Client: The target is acylphosphatase from Alphaproteobacteria.

Target sequence: MTNTEIKTYRLIIKGKVQNVGFRHWFSDLAISLGLNGYVQNKQSKDEVEAIVQGDMQSILSITEKSKTGPHLALVEGVIPSNIISNVKYSGFIVKYENN

Starting minibinder sequence: MRKYTDKEIDEILTAGVKALAKSKAVKNFHKSLKVTKKLRISVVFIIIMQYAAEELGFSEKTLKKLSKLFDKFEAEGKMSPF

Modelled complex:
Amino acid sequence: MTNTEIKTYRLIIKGKVQNVGFRHWFSDLAISLGLNGYVQNKQSKDEVEAIVQGDMQSILSITEKSKTGPHLALVEGVIPSNIISNVKYSGFIVKYENN
Amino acid sequence: MRKYTDKEIDEILTAGVKALAKSKAVKNFHKSLKVTKKLRISVVFIIIMQYAAEELGFSEKTLKKLSKLFDKFEAEGKMSPF
């Protein structure tokens, strides 16, 4: 099975999603799916942002699983956006706040 | 900024699901995936959310509401055309 195109999506995950292990859970899942990019807490305390780059099936899978998240999370919404960009990500990282 | 009622969002979901169930773009996309009902529904989700943001101009607040109502719509079995 061959995917012919690499896609980049931004996911905004809203809810009780900070300080519940969300970023590490998301990173582990993204790595297992072969996705590149990053995940970070947003300044709004109810938001996590992720950039996921890879095949569309993997992006669909992590988007669907993000509607639930780890069991301590209470996800209230997932807002996906296609990003048209030439930026290539290498590996998947957890970004921490620059506070 | 326009506010959308839950009824209006439900009407958008209903019409969008029906239109997308027959669209060539969604059918071609599904050919490239392993057959799982959940991933087919995820294609519909992403397309509806993108259309709502880009063509309808929904705010992030309204997009959050749409995402939550989509989950309810799916849980109620209203994705049966797929």

Consultant: All structures and outcomes here are computed predictions, not laboratory measurements.

Client: Does K38D in the binder help or hurt?

Consultant: It hurts badly in the prediction, so the starting design remains our reference. K38, on helix 3, has no steady target contact, yet the mutant has no reliable bound position. Repulsion between the aspartate and nearby target E64 is a possible cause.

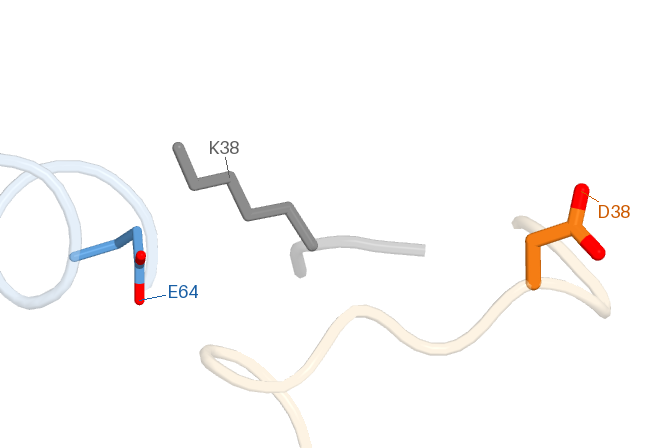
K38D overlaid on the reference pose near target E64, with the old side chain gray, the new one orange and the target residue blue. These views use one predicted model apiece and draw its polar contacts as dashes; the discussion ignores those that don't recur across predictions.

Client: Should K64L be avoided?

Consultant: No, it greatly boosts predicted binding, and this mutant becomes the reference. On helix 4, K64 lies against target K14 and forms a salt bridge with target E76. Leucine gives up the bridge but touches both residues and adds target G77. It probably supplies nonpolar packing without placing a positive charge beside the target's lysine.

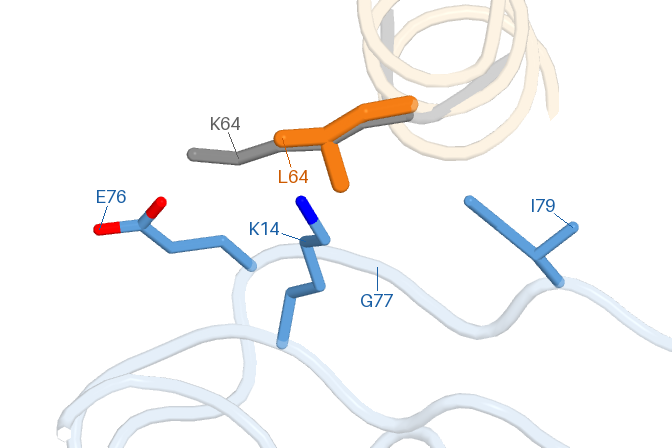
K64L with target K14, E76, G77 and I79.

Client: Will F45E+M49E let the binder engage the target more strongly?

Consultant: No, far less strongly, according to the prediction. In the reference's helix 3, F45 rests on target T63, K67 and P80, and M49 on target I79 and P80. The mutant cannot be placed reliably, plausibly because burying charges against this largely nonpolar patch is costly.

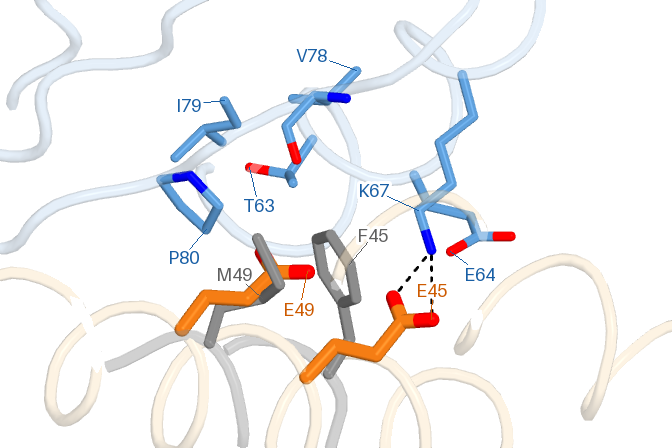
F45E+M49E with target T63, K67, I79 and P80.

Client: Characterise the effect of L33F+L39F on binding.

Consultant: Unfavourable: modelled binding suffers. Binder position 33, on helix 2, trades a backbone hydrogen bond to target Q57 for packing against target N3 and Q57. Position 39 shifts from target L60 and S61 to Q57 and L60, while binder V35 and V43 lose contacts. The bulkier rings may displace their neighbours.

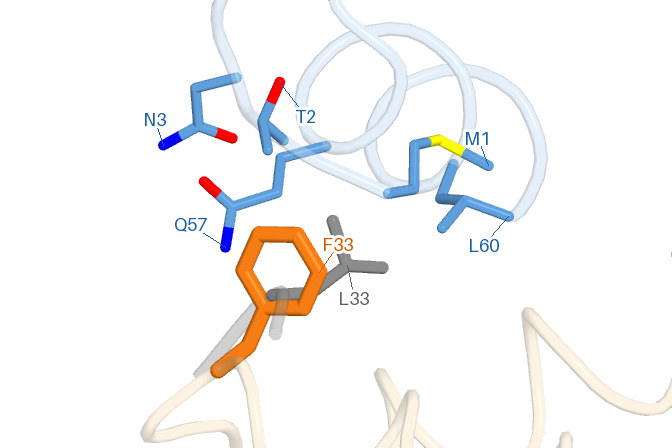
L33F with target N3, Q57 and L60.

Client: Does K38R+S67A help or hurt?

Consultant: It hurts predicted binding. In the reference, K38 now forms a salt bridge with target E64; arginine keeps the contact without the bridge. Alanine cannot make binder S67's hydrogen bond to the backbone of target V78. Either loss could be responsible.

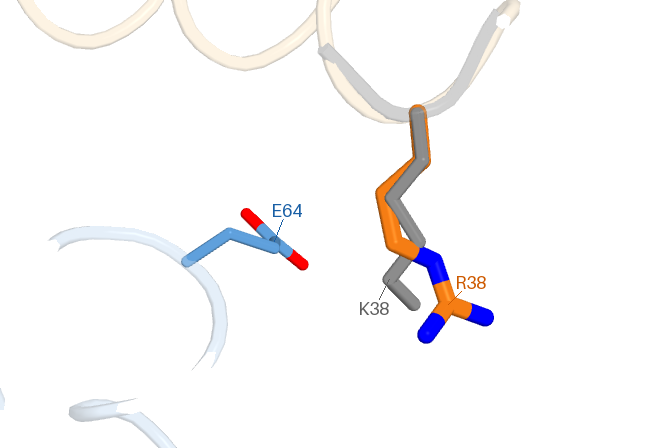
K38R with target E64.

Client: Should D71E be avoided?

Consultant: Yes, computed binding drops. Both acids form a salt bridge from helix 4 to target K67, but the longer glutamate also approaches target E64. The extra reach seems to bring repulsion.

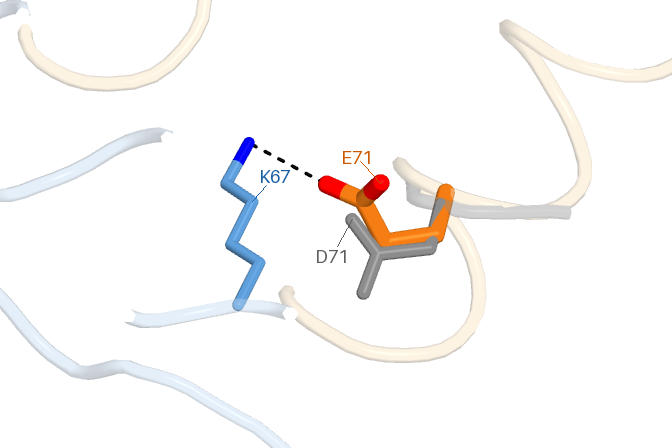
D71E with target K67.

Client: Will K38Y+S42A make the binder hold on more strongly?

Consultant: No, it is expected to hold less strongly. Tyrosine touches target E64 but cannot form the lysine's salt bridge. Alanine stays against target L60 but lacks the serine's hydrogen bond to that same glutamate. Losing both polar links may explain the decline, though their shares are unknown.

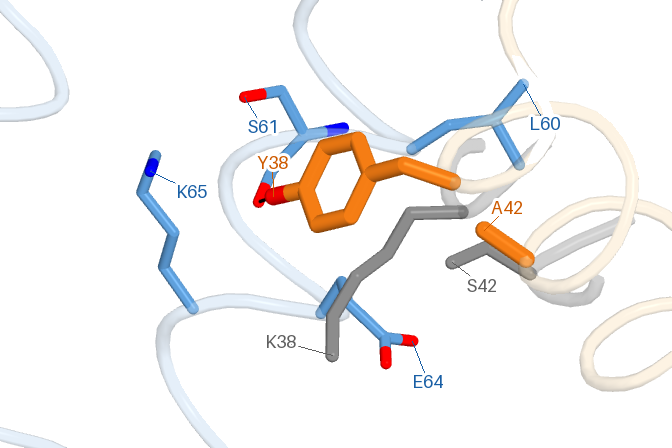
K38Y+S42A with target L60, S61, E64 and K65.

Client: How would you characterise L33D+I46K?

Consultant: Very unfavourable: predicted binding suffers heavily. Binder I46 ordinarily sits against target Y9 and P80, and L33's backbone bonds to target Q57. With both side chains charged, no dependable complex emerges. Lysine probably suits that nonpolar site poorly, but the aspartate may contribute too.

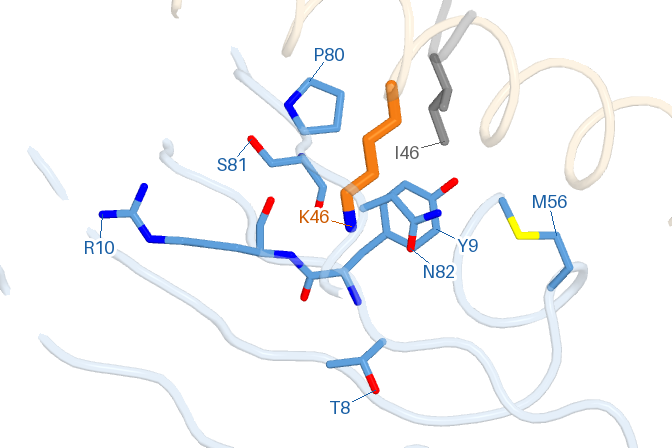
I46K overlaid on the reference pose, with target Y9, M56, P80 and N82.

Client: Does K38D+I46M help or hurt?

Consultant: It hurts, by the prediction. Methionine keeps the contacts with target Y9 and P80 and also reaches target M56. Aspartate, however, loses the salt bridge to target E64 and finds no steady partner. That looks the likelier cause, given how K38D fares alone in the starting design.

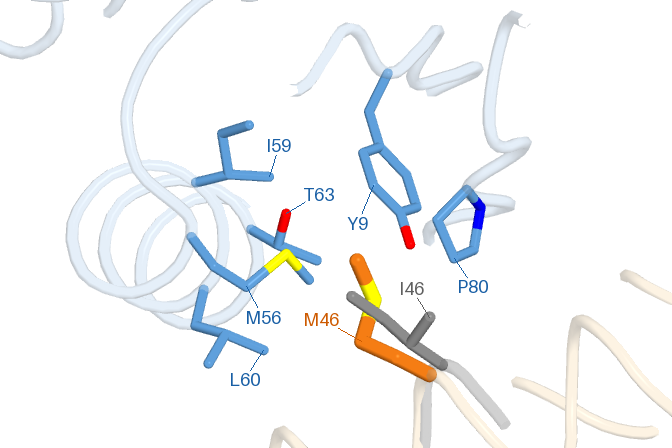
I46M with target Y9, M56 and P80.

Client: Should K34N+S42T be avoided?

Consultant: No, it boosts modelled binding, and both replacements join K64L in the reference. Binder K34, in a loop, only grazes target Q57, and asparagine makes no lasting contact. Threonine drops the serine's hydrogen bond to target E64 but touches target T63 as well as L60. Binder L33 also gains packing against target N3 and Q57. Threonine's extra methyl group may improve the fit, though neither replacement is seen alone.

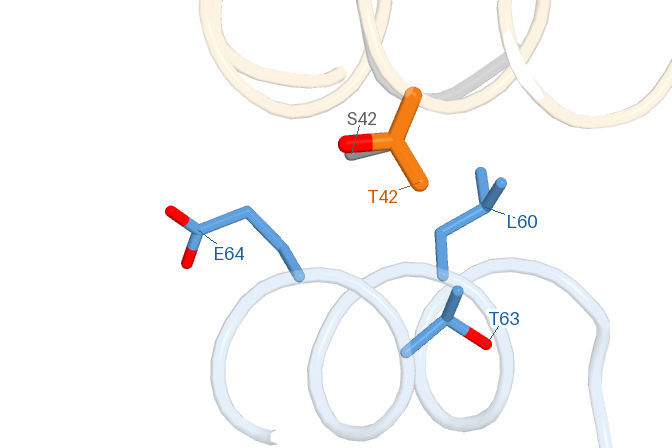
S42T with target L60, T63 and E64.

Client: Will L64I let the binder engage more strongly?

Consultant: No, about as strongly in the prediction, so the reference keeps leucine. Isoleucine retains the contacts with target K14, E76 and G77 and adds target I79. An equally sized nonpolar side chain apparently does the same job.

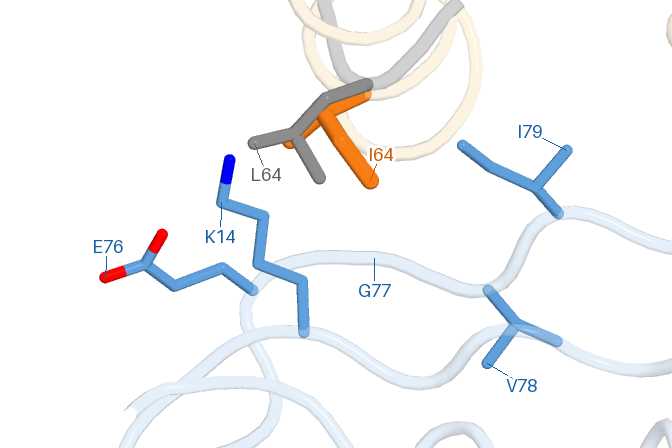
L64I with target K14, E76, G77 and I79.

Client: Characterise the effect of L33S+K68N.

Consultant: Strongly unfavourable: computed binding falls a long way. Binder L33 now lies against target N3, M56 and Q57, whereas serine keeps only the backbone hydrogen bond to Q57. On helix 4, asparagine exchanges K68's packing and salt bridge with target E76 for a hydrogen bond to its backbone. Lost nonpolar cover and lost charge pairing could both matter.

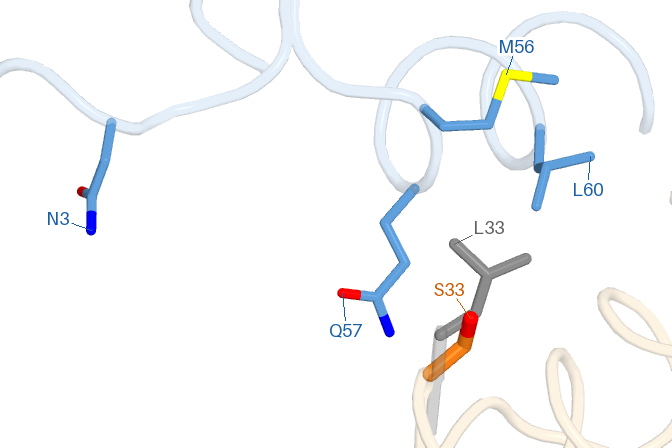
L33S with target N3, M56, Q57 and L60.

Client: Does L33G+V43A help or hurt?

Consultant: It hurts predicted binding severely. Glycine loses all of the leucine's steady target contacts and may also loosen helix 2. Alanine still touches target L60, as valine does. This again points to the binder's L33, without isolating it.

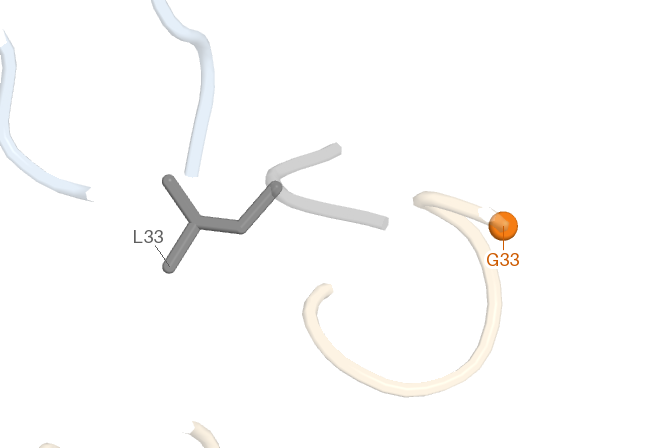
L33G, with the reference binder overlaid on the mutant's pose.

Client: Should L63I be avoided?

Consultant: Yes, binding is predicted to drop. Either side chain reaches target I79 from helix 4, but in the mutant, binder M49 loses target I79 and binder L64 loses target E76. Branching closer to the backbone may disturb the surrounding packing.

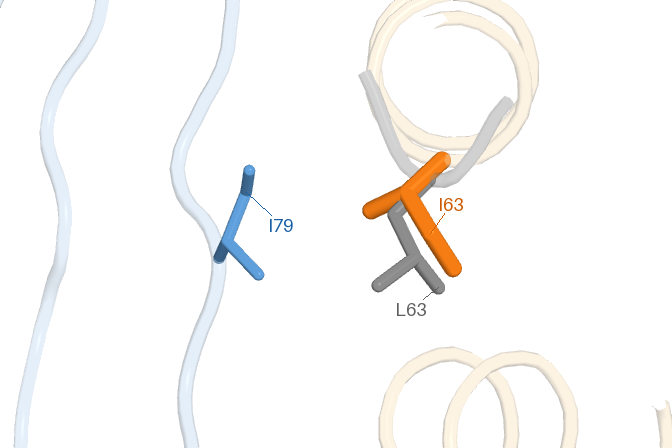
L63I with target I79.

Client: Will E60K+L64K let the binder grip more strongly?

Consultant: No, the modelled grip is far weaker. In the reference, binder E60 forms a salt bridge with target K14, and binder L64 rests against the same residue. The mutant has no trustworthy docked arrangement, probably because both new lysines would crowd that positive charge.

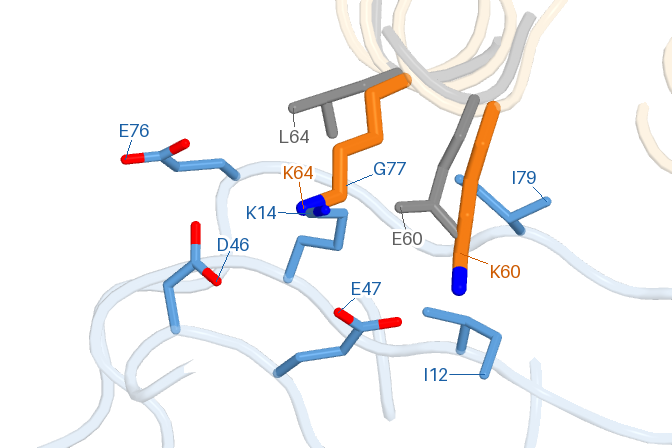
E60K+L64K overlaid on the reference pose, with target K14, E47, E76 and G77.

Client: How would you characterise F45Y?

Consultant: Neutral: predicted binding is essentially unaltered, and phenylalanine stays. Tyrosine keeps target K67 and P80, leaves target T63 and hydrogen-bonds to the backbone of target V78. Binder S67 loses its own bond to that backbone, so gains and losses may cancel.

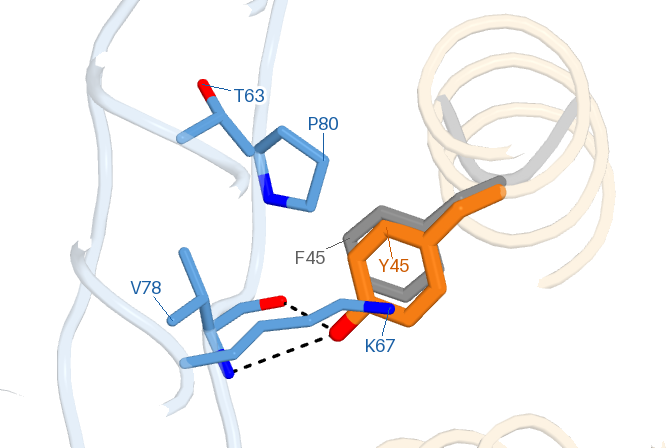
F45Y with target T63, K67, V78 and P80.

Client: Does L64M help or hurt?

Consultant: Neither, in the prediction, so the reference stands. Methionine keeps target K14 and G77 and exchanges target E76 for I12 and I79, while binder E60 loses its salt bridge. The new nonpolar contacts may offset those losses.

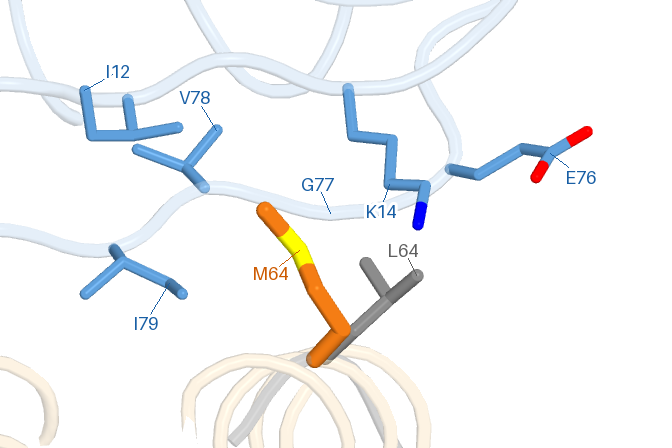
L64M with target I12, K14, E76, G77 and I79.

Client: Which design ranks best overall?

Consultant: The one carrying K34N+S42T+K64L. Its predicted binding is far better than the starting design's, and its interface is modelled with confidence.

Its sequence: MRKYTDKEIDEILTAGVKALAKSKAVKNFHKSLNVTKKLRITVVFIIIMQYAAEELGFSEKTLLKLSKLFDKFEAEGKMSPF

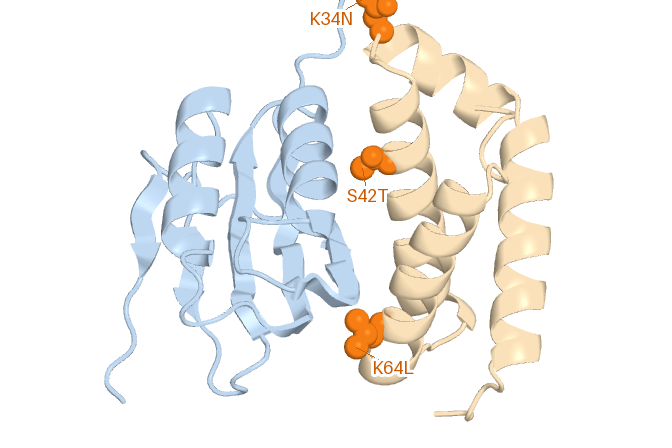
The final complex, with the target pale blue, the binder pale orange and the side chains of K34N+S42T+K64L as orange spheres.

Client: What does this target want from a binder?

Consultant: The predictions favour a nonpolar core. On helix 3, binder L39, T42 and V43 gather around target L60, while F45, I46 and M49 cover target P80. Position 45 accepts either phenylalanine or tyrosine. On helix 4, position 63 prefers leucine to isoleucine against target I79, whereas position 64, beside target K14, does about equally well with leucine, isoleucine or methionine. Leucine also appears best at binder position 33, against target N3, M56 and Q57, though that evidence comes from paired replacements.

Around the core, they favour matched polar partners: binder K38 with target E64, binder E60 with target K14, binder K68 with target E76, the short binder D71 with target K67, and binder S67 with the backbone of target V78.

They disfavour charges in the core, aspartate at binder position 38, lysines facing target K14, and mutants that shrink L33 or enlarge it together with L39. An added contact is no guarantee of better predicted binding, especially when neighbouring residues lose theirs.